# Mutating a minibinder against a bacterial RES domain-containing protein

The target is a bacterial RES domain-containing protein.

Target sequence: MRAWRLVRPAFGDATSAFSGEGARRYGGRWNAPGRAVVYASLHLSLAALETLAHADRRRFERDHVVFEVHVPNDLVLELRDDDLPPAWRARPVSSAARAIGDAWLEQRASVALSVPSVLVPQERNLLLAPDHPRFEEVRIGPATSFRFDERL

Starting binder sequence: MSKEEKVEKLFKEAYEIGKKKLEKANKILEEKGLDKLDVEIKEIPIEDDDGKKVAEFNFKASVTPENYEAVITLLFIQLRKLKEKLLQ

In silico complex, binder last:
Amino acid sequence: MRAWRLVRPAFGDATSAFSGEGARRYGGRWNAPGRAVVYASLHLSLAALETLAHADRRRFERDHVVFEVHVPNDLVLELRDDDLPPAWRARPVSSAARAIGDAWLEQRASVALSVPSVLVPQERNLLLAPDHPRFEEVRIGPATSFRFDERL
Amino acid sequence: MSKEEKVEKLFKEAYEIGKKKLEKANKILEEKGLDKLDVEIKEIPIEDDDGKKVAEFNFKASVTPENYEAVITLLFIQLRKLKEKLLQ
């Protein structure tokens, strides 16, 4: 399975980009603070939209670094929309979504979890567990430049 | 019985065992209030005539009144993944 990790240049090395430190420190939609998780997207355009949706527009840096990521399909669990309660989208941070992500990390159920995107419901994000024993089977491509167009 | 039929039967048996354990844990929770639940599904070692493992399943979780729905969800998606793998 192919995914895309888009990061600020300050985290533009593979170690920083795939540490999960941001999600560990601040939490995310699918994890409470305290757990390392890497948020990636199945499409680079979705990764860009996710970045814009959470950006501080006063401090937005247009130069970014992108990684192509390859995860063996047998290391991916799929969380479908019909596996989720109807309210999982209803708040900026859903307790139901966090509970599933926290349980996924605690069980070490898989290296990756494919989850629905709130921003583009037809597309998916990919969560990676950097502390999973089999994370070394994830192939991380070279860091490449990505620049947000000035019209965005 | 084909390899696929043998595997599907064993998957169904493992799933029913897991479901039975979960039902028992939910009864204990209801009777005692908010006690912690443990859900454990045994590994199913299956070998074909070539000596390969055909299927195995492990599920281990700490279940609480706050997370049991999430744990059940993860159980079901893991069983779905296992079934898909065995039928490929």
């Amino acid at each position: 399975m192919r995914a895309w990790r888009l990061v600020r240049p300050a985290f533009g090395d593979a170690t920083s980009a795939f540490s999960g430190e941001g999600a560990r420190r601040y939490g995310g939609r699918w994890n409470a603070p305290g757990r390392a998780v890497v948020y990636a997207s199945l499409h680079l355009s979705l990764a860009a939209l996710e970045t814009l949706a959470h950006a501080d527009r006063r401090r937005f840096e247009r130069d970014h670094v992108v990684f192509e990521v390859h995860v063996p399909n047998d290391l991916v669990l799929e969380l479908r929309d019909d596996d989720l309660p109807p309210a999982w989208r209803a708040r900026p941070v859903s307790s139901a979504a966090r509970a599933i992500g926290d349980a996924w990390l605690e069980q070490r159920a898989s290296v990756a979890l494919s989850v629905p995107s709130v921003l583009v419901p037809q597309e998916r994000n990919l969560l990676l567990a950097p502390d999973h024993p089999r994370f070394e089977e994830v192939r991380i491509g070279p860091a490449t430049s990505f620049r947000f167009d000035e019209r965005l | 019985m084909s390899k696929e039929e043998k595997v599907e039967k064993l998957f169904k048996e493992a799933y029913e065992i897991g479901k039975k354990k979960l039902e028992k844990a939910n009864k204990i929770l209801e009777e005692k209030g908010l006690d912690k639940l443990d859900v454990e599904i045994k590994e199913i070692p299956i070998e074909d005539d070539d000596g390969k493992k055909v299927a195995e399943f492990n599920f281990k979780a700490s279940v609480t009144p706050e997370n049991y729905e999430a744990v059940i969800t993860l159980l079901f998606i893991q069983l779905r993944k296992l079934k898909e793998k065995l039928l490929q």

None of these binders has been made or assayed, so every structure and binding effect is a computed prediction.

## Trial 1: Leu74→Lys

The mutation Leu74→Lys, in the binder's second helix, is expected to hurt binding severely. The original leucine rests against Ala103 and Trp104 on a target helix, whereas the lysine variant cannot be placed reliably on the target at all. A likely reason is that this nonpolar patch offers nothing to compensate a charged amino group for the water it loses. Leucine stays.

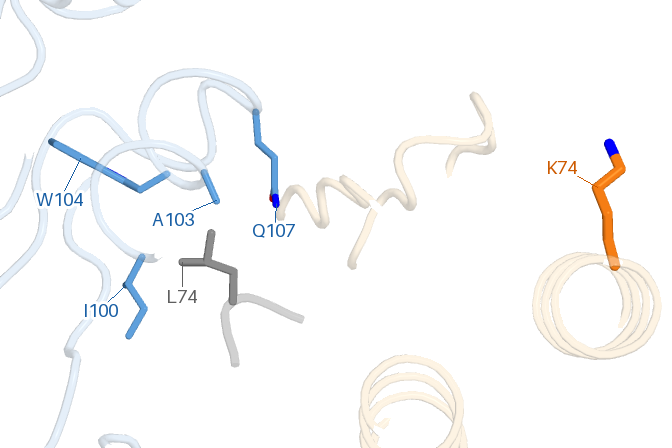
Leu74→Lys is overlaid on the earlier pose near target Ala103 and Trp104, with the old side chain in gray, the new one in orange and target residues in blue. Only one of the repeated predictions is pictured each time, with dashes for its possible hydrogen bonds; only those that persist from model to model count as bonds in the text.

## Trial 2: Leu74→Tyr

With tyrosine in place of the binder's Leu74, predicted affinity falls sharply. Again no dependable complex emerges. Tyrosine has plenty of nonpolar surface to offer target Ala103 and Trp104, but its ring is long, rigid and tipped with a hydroxyl. The two substitutions together suggest a site that needs both the greasiness and the compact shape of leucine, which is retained.

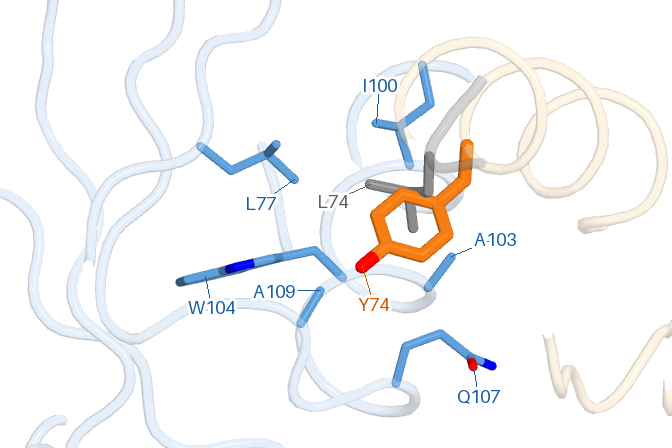
Leu74→Tyr is shown with target Ile100, Ala103, Trp104 and Gln107.

## Trial 3: Ile77→Tyr

Predicted binding is greatly reduced by Ile77→Tyr, one turn farther along the same binder helix. Isoleucine fits against the target's Leu77 and Asp83, but with tyrosine the binding arrangement becomes uncertain. The ring probably needs more room than this site provides, so the starting design remains the best so far.

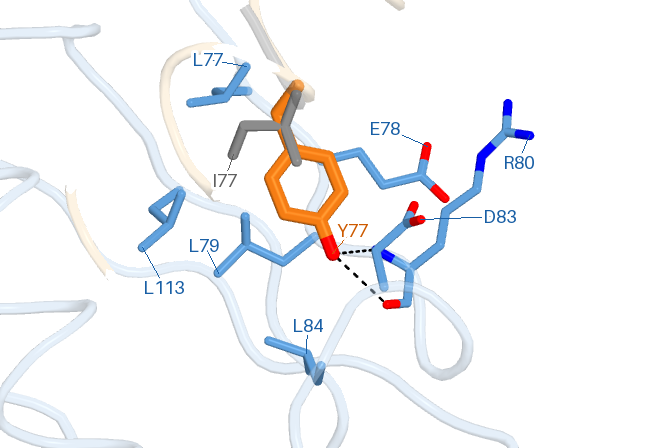
Ile77→Tyr appears among target Leu77, Leu79, Arg80 and Asp83.

## Trial 4: Leu22→Ile

Leu22→Ile, in the binder's first helix, leaves predicted binding essentially unchanged. Neither isomer makes lasting contact with the target, and the swap preserves size and hydrophobicity. Elsewhere, binder Thr73 comes to lie against target Asp83, without apparent benefit. The mutation is not kept.

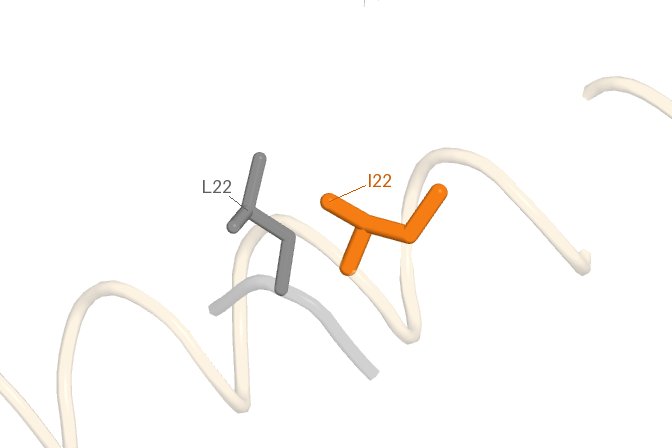
The Leu22→Ile site is shown, with no target residue near enough to draw.

## Trial 5: Phe59→Leu

Replacing Phe59 with leucine in the binder's third strand makes little difference to predicted affinity. Phenylalanine lies against target Gln107, while the smaller leucine only grazes it, and the contact between binder Thr73 and target Asp83 appears again. The full aromatic ring seems dispensable, but removing it gains nothing, so phenylalanine stays.

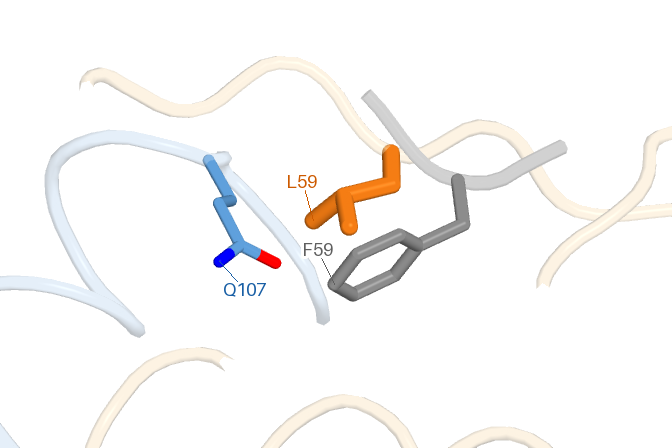
Phe59→Leu is shown beside target Gln107.

## Trial 6: Lys60→Asn

The neighboring binder mutation Lys60→Asn is expected neither to help nor to hurt. Both side chains merely brush target Gln107, which suggests that the positive charge contributes little to the interface. Binder Thr73 once more meets target Asp83. Since this contact accompanies unrelated neutral mutations, it may just reflect a small variation in the modelled pose. Lysine is retained.

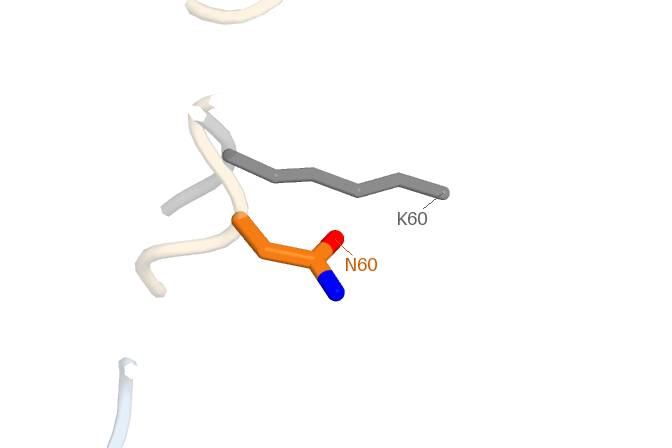
Lys60→Asn is shown without target residues, as none is close enough to draw.

## Trial 7: Ala70→Val

Predicted affinity falls when Ala70, in the binder's second helix, becomes valine. Both residues sit against target Ala99 and Ile100, so a change of partners does not explain the loss. Valine's two extra methyl groups may crowd a close approach between helices, and its branched side chain is also less suited to a helix than alanine's. The mutation is set aside.

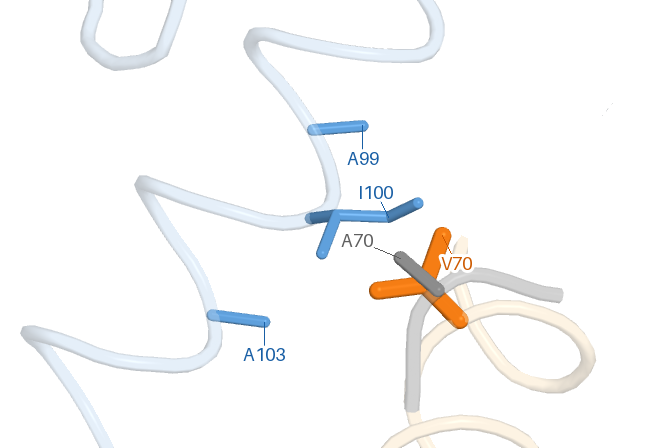
Ala70→Val is shown facing target Ala99, Ile100 and Ala103.

## Trial 8: Phe59→Met

With Phe59→Met in the binder, predicted binding is about the same. The flexible methionine takes over the ring's contact with target Gln107, and binder Thr73 again touches target Asp83. Along with the leucine result, this suggests that several sizeable nonpolar side chains can serve here. The starting design is still the best so far.

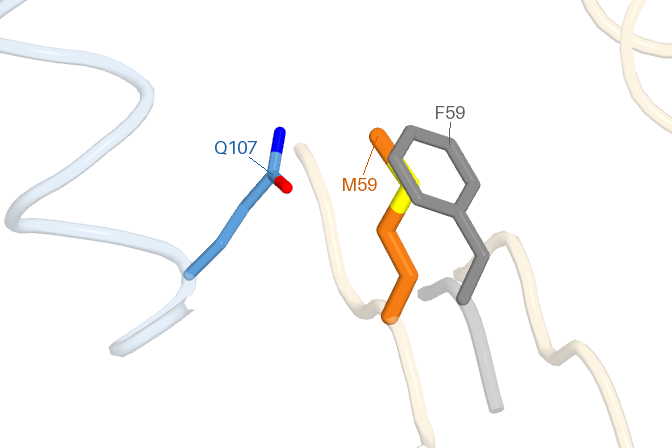
Phe59→Met is shown next to target Gln107.

## Trial 9: Arg80→Leu

Arg80→Leu, in the binder's second helix, is expected to hurt binding badly. The arginine forms a salt bridge with target Asp83, donates a hydrogen bond to the backbone of target Glu78, and lies against the target's own Arg80 despite their like charges. The leucine variant has no reliable bound position. Leucine can supply neither polar interaction, and these probably outweigh any repulsion between the arginines. Arginine stays.

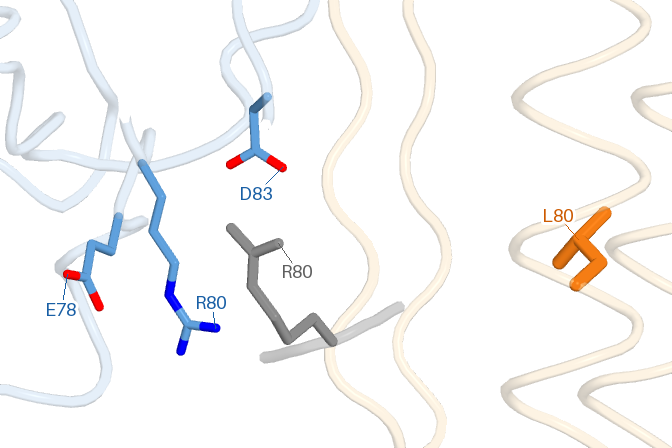
Arg80→Leu is overlaid on the earlier pose with target Glu78, Arg80 and Asp83.

## Trial 10: Ile28→Val

Predicted binding is improved by Ile28→Val in the binder's first helix. Neither residue has a persistent contact with the target, but in the variant binder Lys36 gains a salt bridge to target Glu106. Removing one methyl group may alter how the binder's own parts settle together, though the contacts do not establish a cause. This variant becomes the best design so far, and Val28 is carried forward.

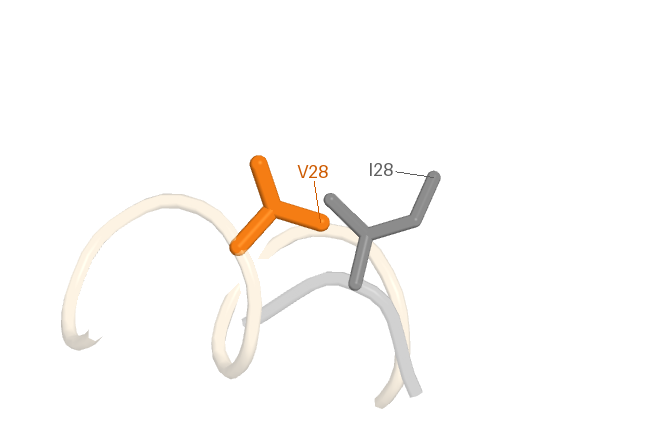
The Ile28→Val site is shown, with the target too distant to be drawn.

## Trial 11: Phe59→Asp

Putting aspartate at binder position 59 in the Val28 design makes predicted affinity fall steeply. Unlike phenylalanine, aspartate fails to stay in contact with target Gln107, which binder Asn58 now touches. The hydrogen bond from binder Gln78 to Gln107 is lost, as is the salt bridge from binder Lys36 to target Glu106.

Since leucine and methionine are tolerated, the likely problem is the exchange of nonpolar bulk for a short, charged side chain, which also suits a strand poorly. Phenylalanine is kept.

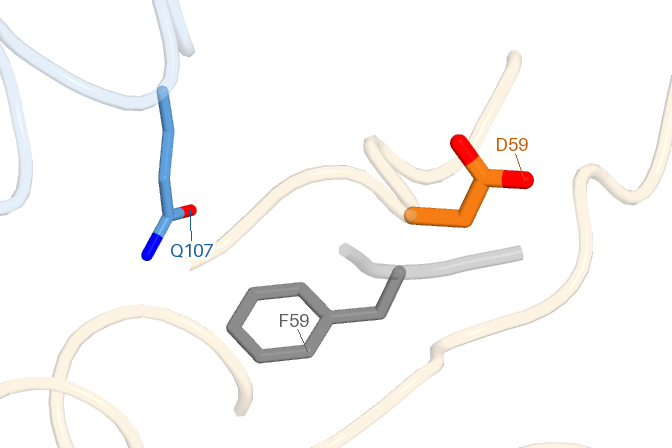
Phe59→Asp is shown near target Gln107.

## Trial 12: Arg80→Asn

The binder mutation Arg80→Asn also reduces predicted binding greatly. Asparagine holds none of arginine's contacts with target Glu78, Arg80 and Asp83, and the bridge between binder Lys36 and target Glu106 disappears. Although asparagine can form hydrogen bonds, it is short and neutral. With leucine also faring poorly, the position appears to need arginine's reach and positive charge. The Val28 design remains the best so far.

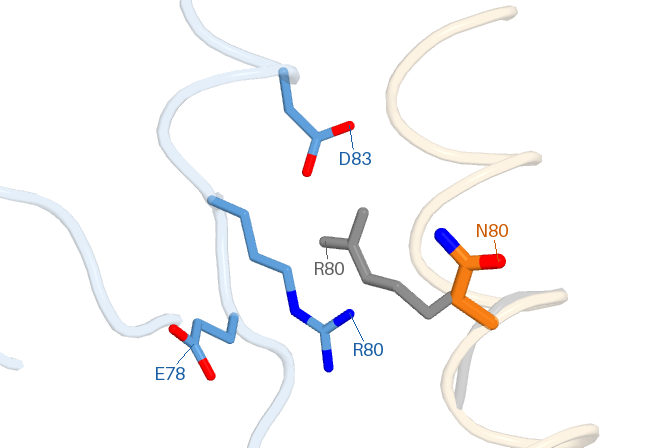
Arg80→Asn is shown with target Glu78, Arg80 and Asp83.

## Trial 13: Val71→His

Predicted affinity rises with Val71→His in the binder's second helix. Valine only skims target Gln107, whereas histidine lies against Ala103 and Gln107 and forms hydrogen bonds with Glu106 and Gln107. Its ring offers a flat surface and two nitrogens able to hydrogen bond, which plausibly suits this partly polar face of the target helix.

The gain comes despite the loss of binder Lys36's salt bridge to target Glu106, so that bridge appears inessential. His71 joins Val28 in the best design so far.

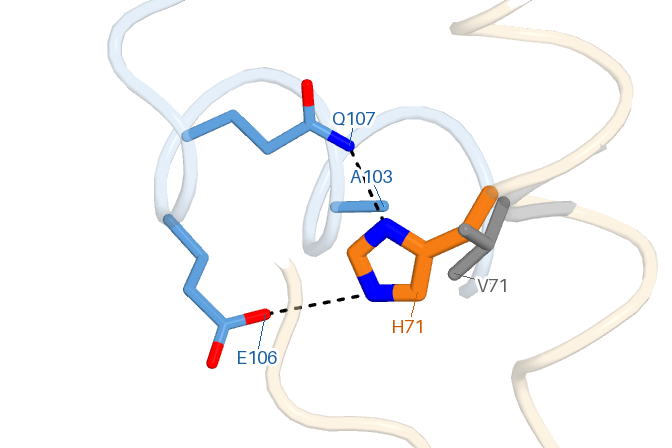
Val71→His is shown against target Ala103, Glu106 and Gln107.

## Trial 14: Lys24→Asn

Predicted binding is unchanged, or nearly so, after Lys24→Asn in the binder's first helix. Neither side chain engages the target consistently. Binder Leu74 picks up a contact with target Ile100, but this brings no evident advantage, and the mutation is not adopted.

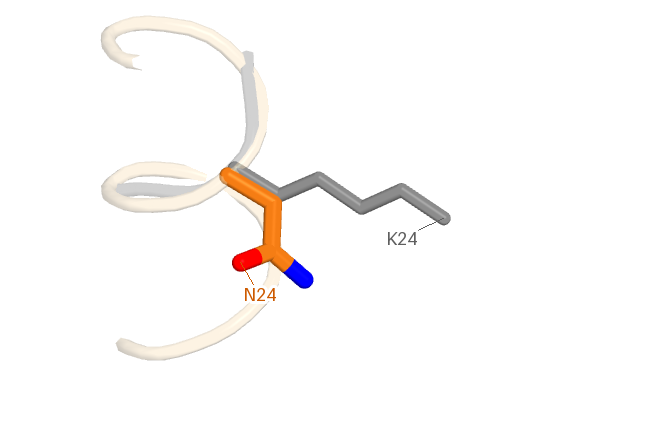
Lys24→Asn is shown with no target residue within drawing range.

## Trial 15: Ser62→Gly

Ser62→Gly, in the binder's third strand, is expected to hurt binding considerably. Serine and glycine each make only glancing contact with target Glu106, so the direct contacts explain little. Elsewhere, binder Leu74 gains target Ile100 as a neighbor, while binder His71 no longer lies against target Gln107. Glycine's flexibility may loosen the strand and disturb the seating of the histidine. Serine is retained.

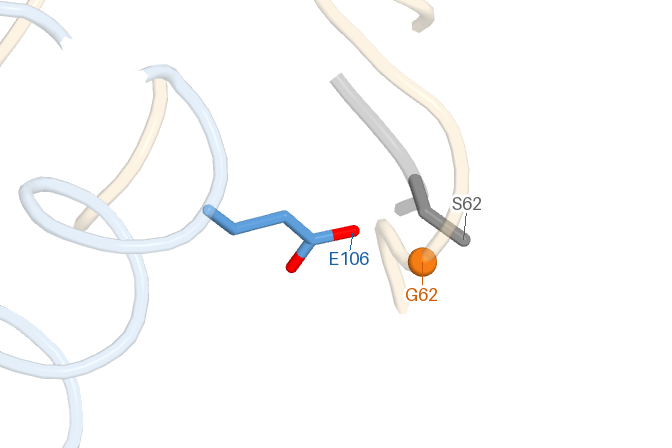
Ser62→Gly is shown beside target Glu106.

## Trial 16: Asp35→Pro

Predicted affinity drops markedly with Asp35→Pro in a binder loop. Neither residue keeps in contact with the target, yet the interface rearranges. Binder Phe59 and His71 lose their packing against target Gln107, binder Ala61 and His71 move against target Glu106, and His71 gains a backbone hydrogen bond with Gln107. Proline restricts the backbone and may reshape the loop, shifting distant residues into a poorer fit. The mutation is discarded.

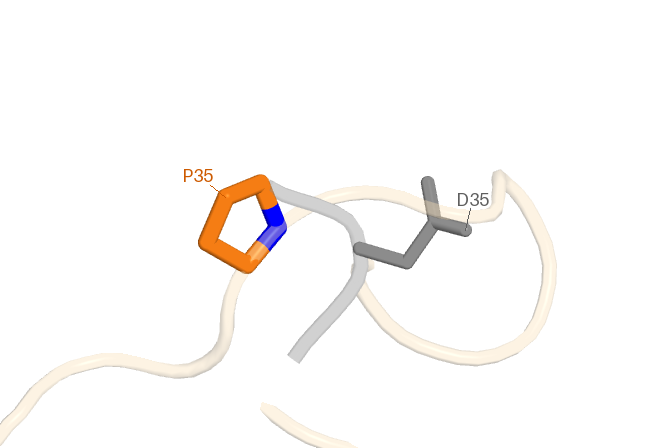
The Asp35→Pro site is shown, with no target residue close enough to include.

## The final design

The best design overall carries Ile28→Val and Val71→His. Its predicted binding is greatly improved over the starting design, and its interface is modelled with confidence.

Final binder sequence: MSKEEKVEKLFKEAYEIGKKKLEKANKVLEEKGLDKLDVEIKEIPIEDDDGKKVAEFNFKASVTPENYEAHITLLFIQLRKLKEKLLQ

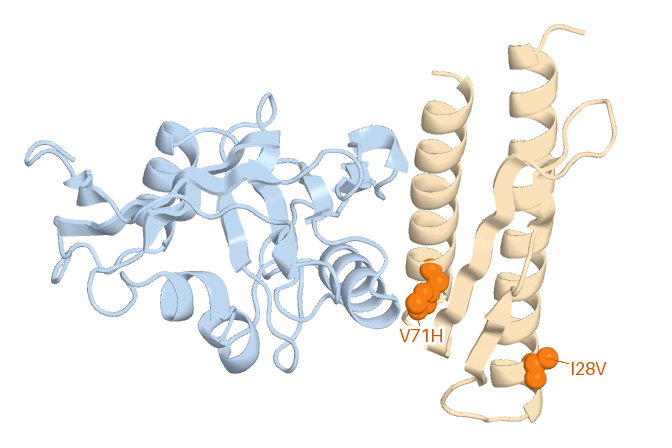
The final complex has the target in pale blue, the binder in pale orange and the side chains of Val28 and His71 as orange spheres.

## What this target wants from a binder

The predictions favor an interface carried by the binder's second helix, with nonpolar side chains of closely matched size. Position 70 prefers small alanine to valine opposite target Ala99 and Ile100. Leu74 suits target Ala103 and Trp104, and Ile77 suits target Leu77, Leu79 and Asp83. Tyrosine at either of these two positions, or lysine at 74, is best avoided.

Around this patch, the predictions favor polar groups that reach their partners. Binder His71 hydrogen bonds to target Glu106 and Gln107, while binder Arg80 engages target Asp83 and the Glu78 backbone, a role neither leucine nor asparagine fills. The final model also has binder Gln78 hydrogen bonding to target Gln107, binder Lys81 hydrogen bonding to the backbone of target Asn73 and Val76, and salt bridges from binder Glu84 and Lys85 to target Arg80 and Asp74, respectively. No trial tests these four binder residues.

Outside that helix, the predictions favor phenylalanine, leucine or methionine over aspartate at binder position 59, beside target Gln107, and valine over isoleucine at 28. They disfavor glycine at 62 and proline at 35, where a change in backbone freedom appears to unsettle contacts made elsewhere.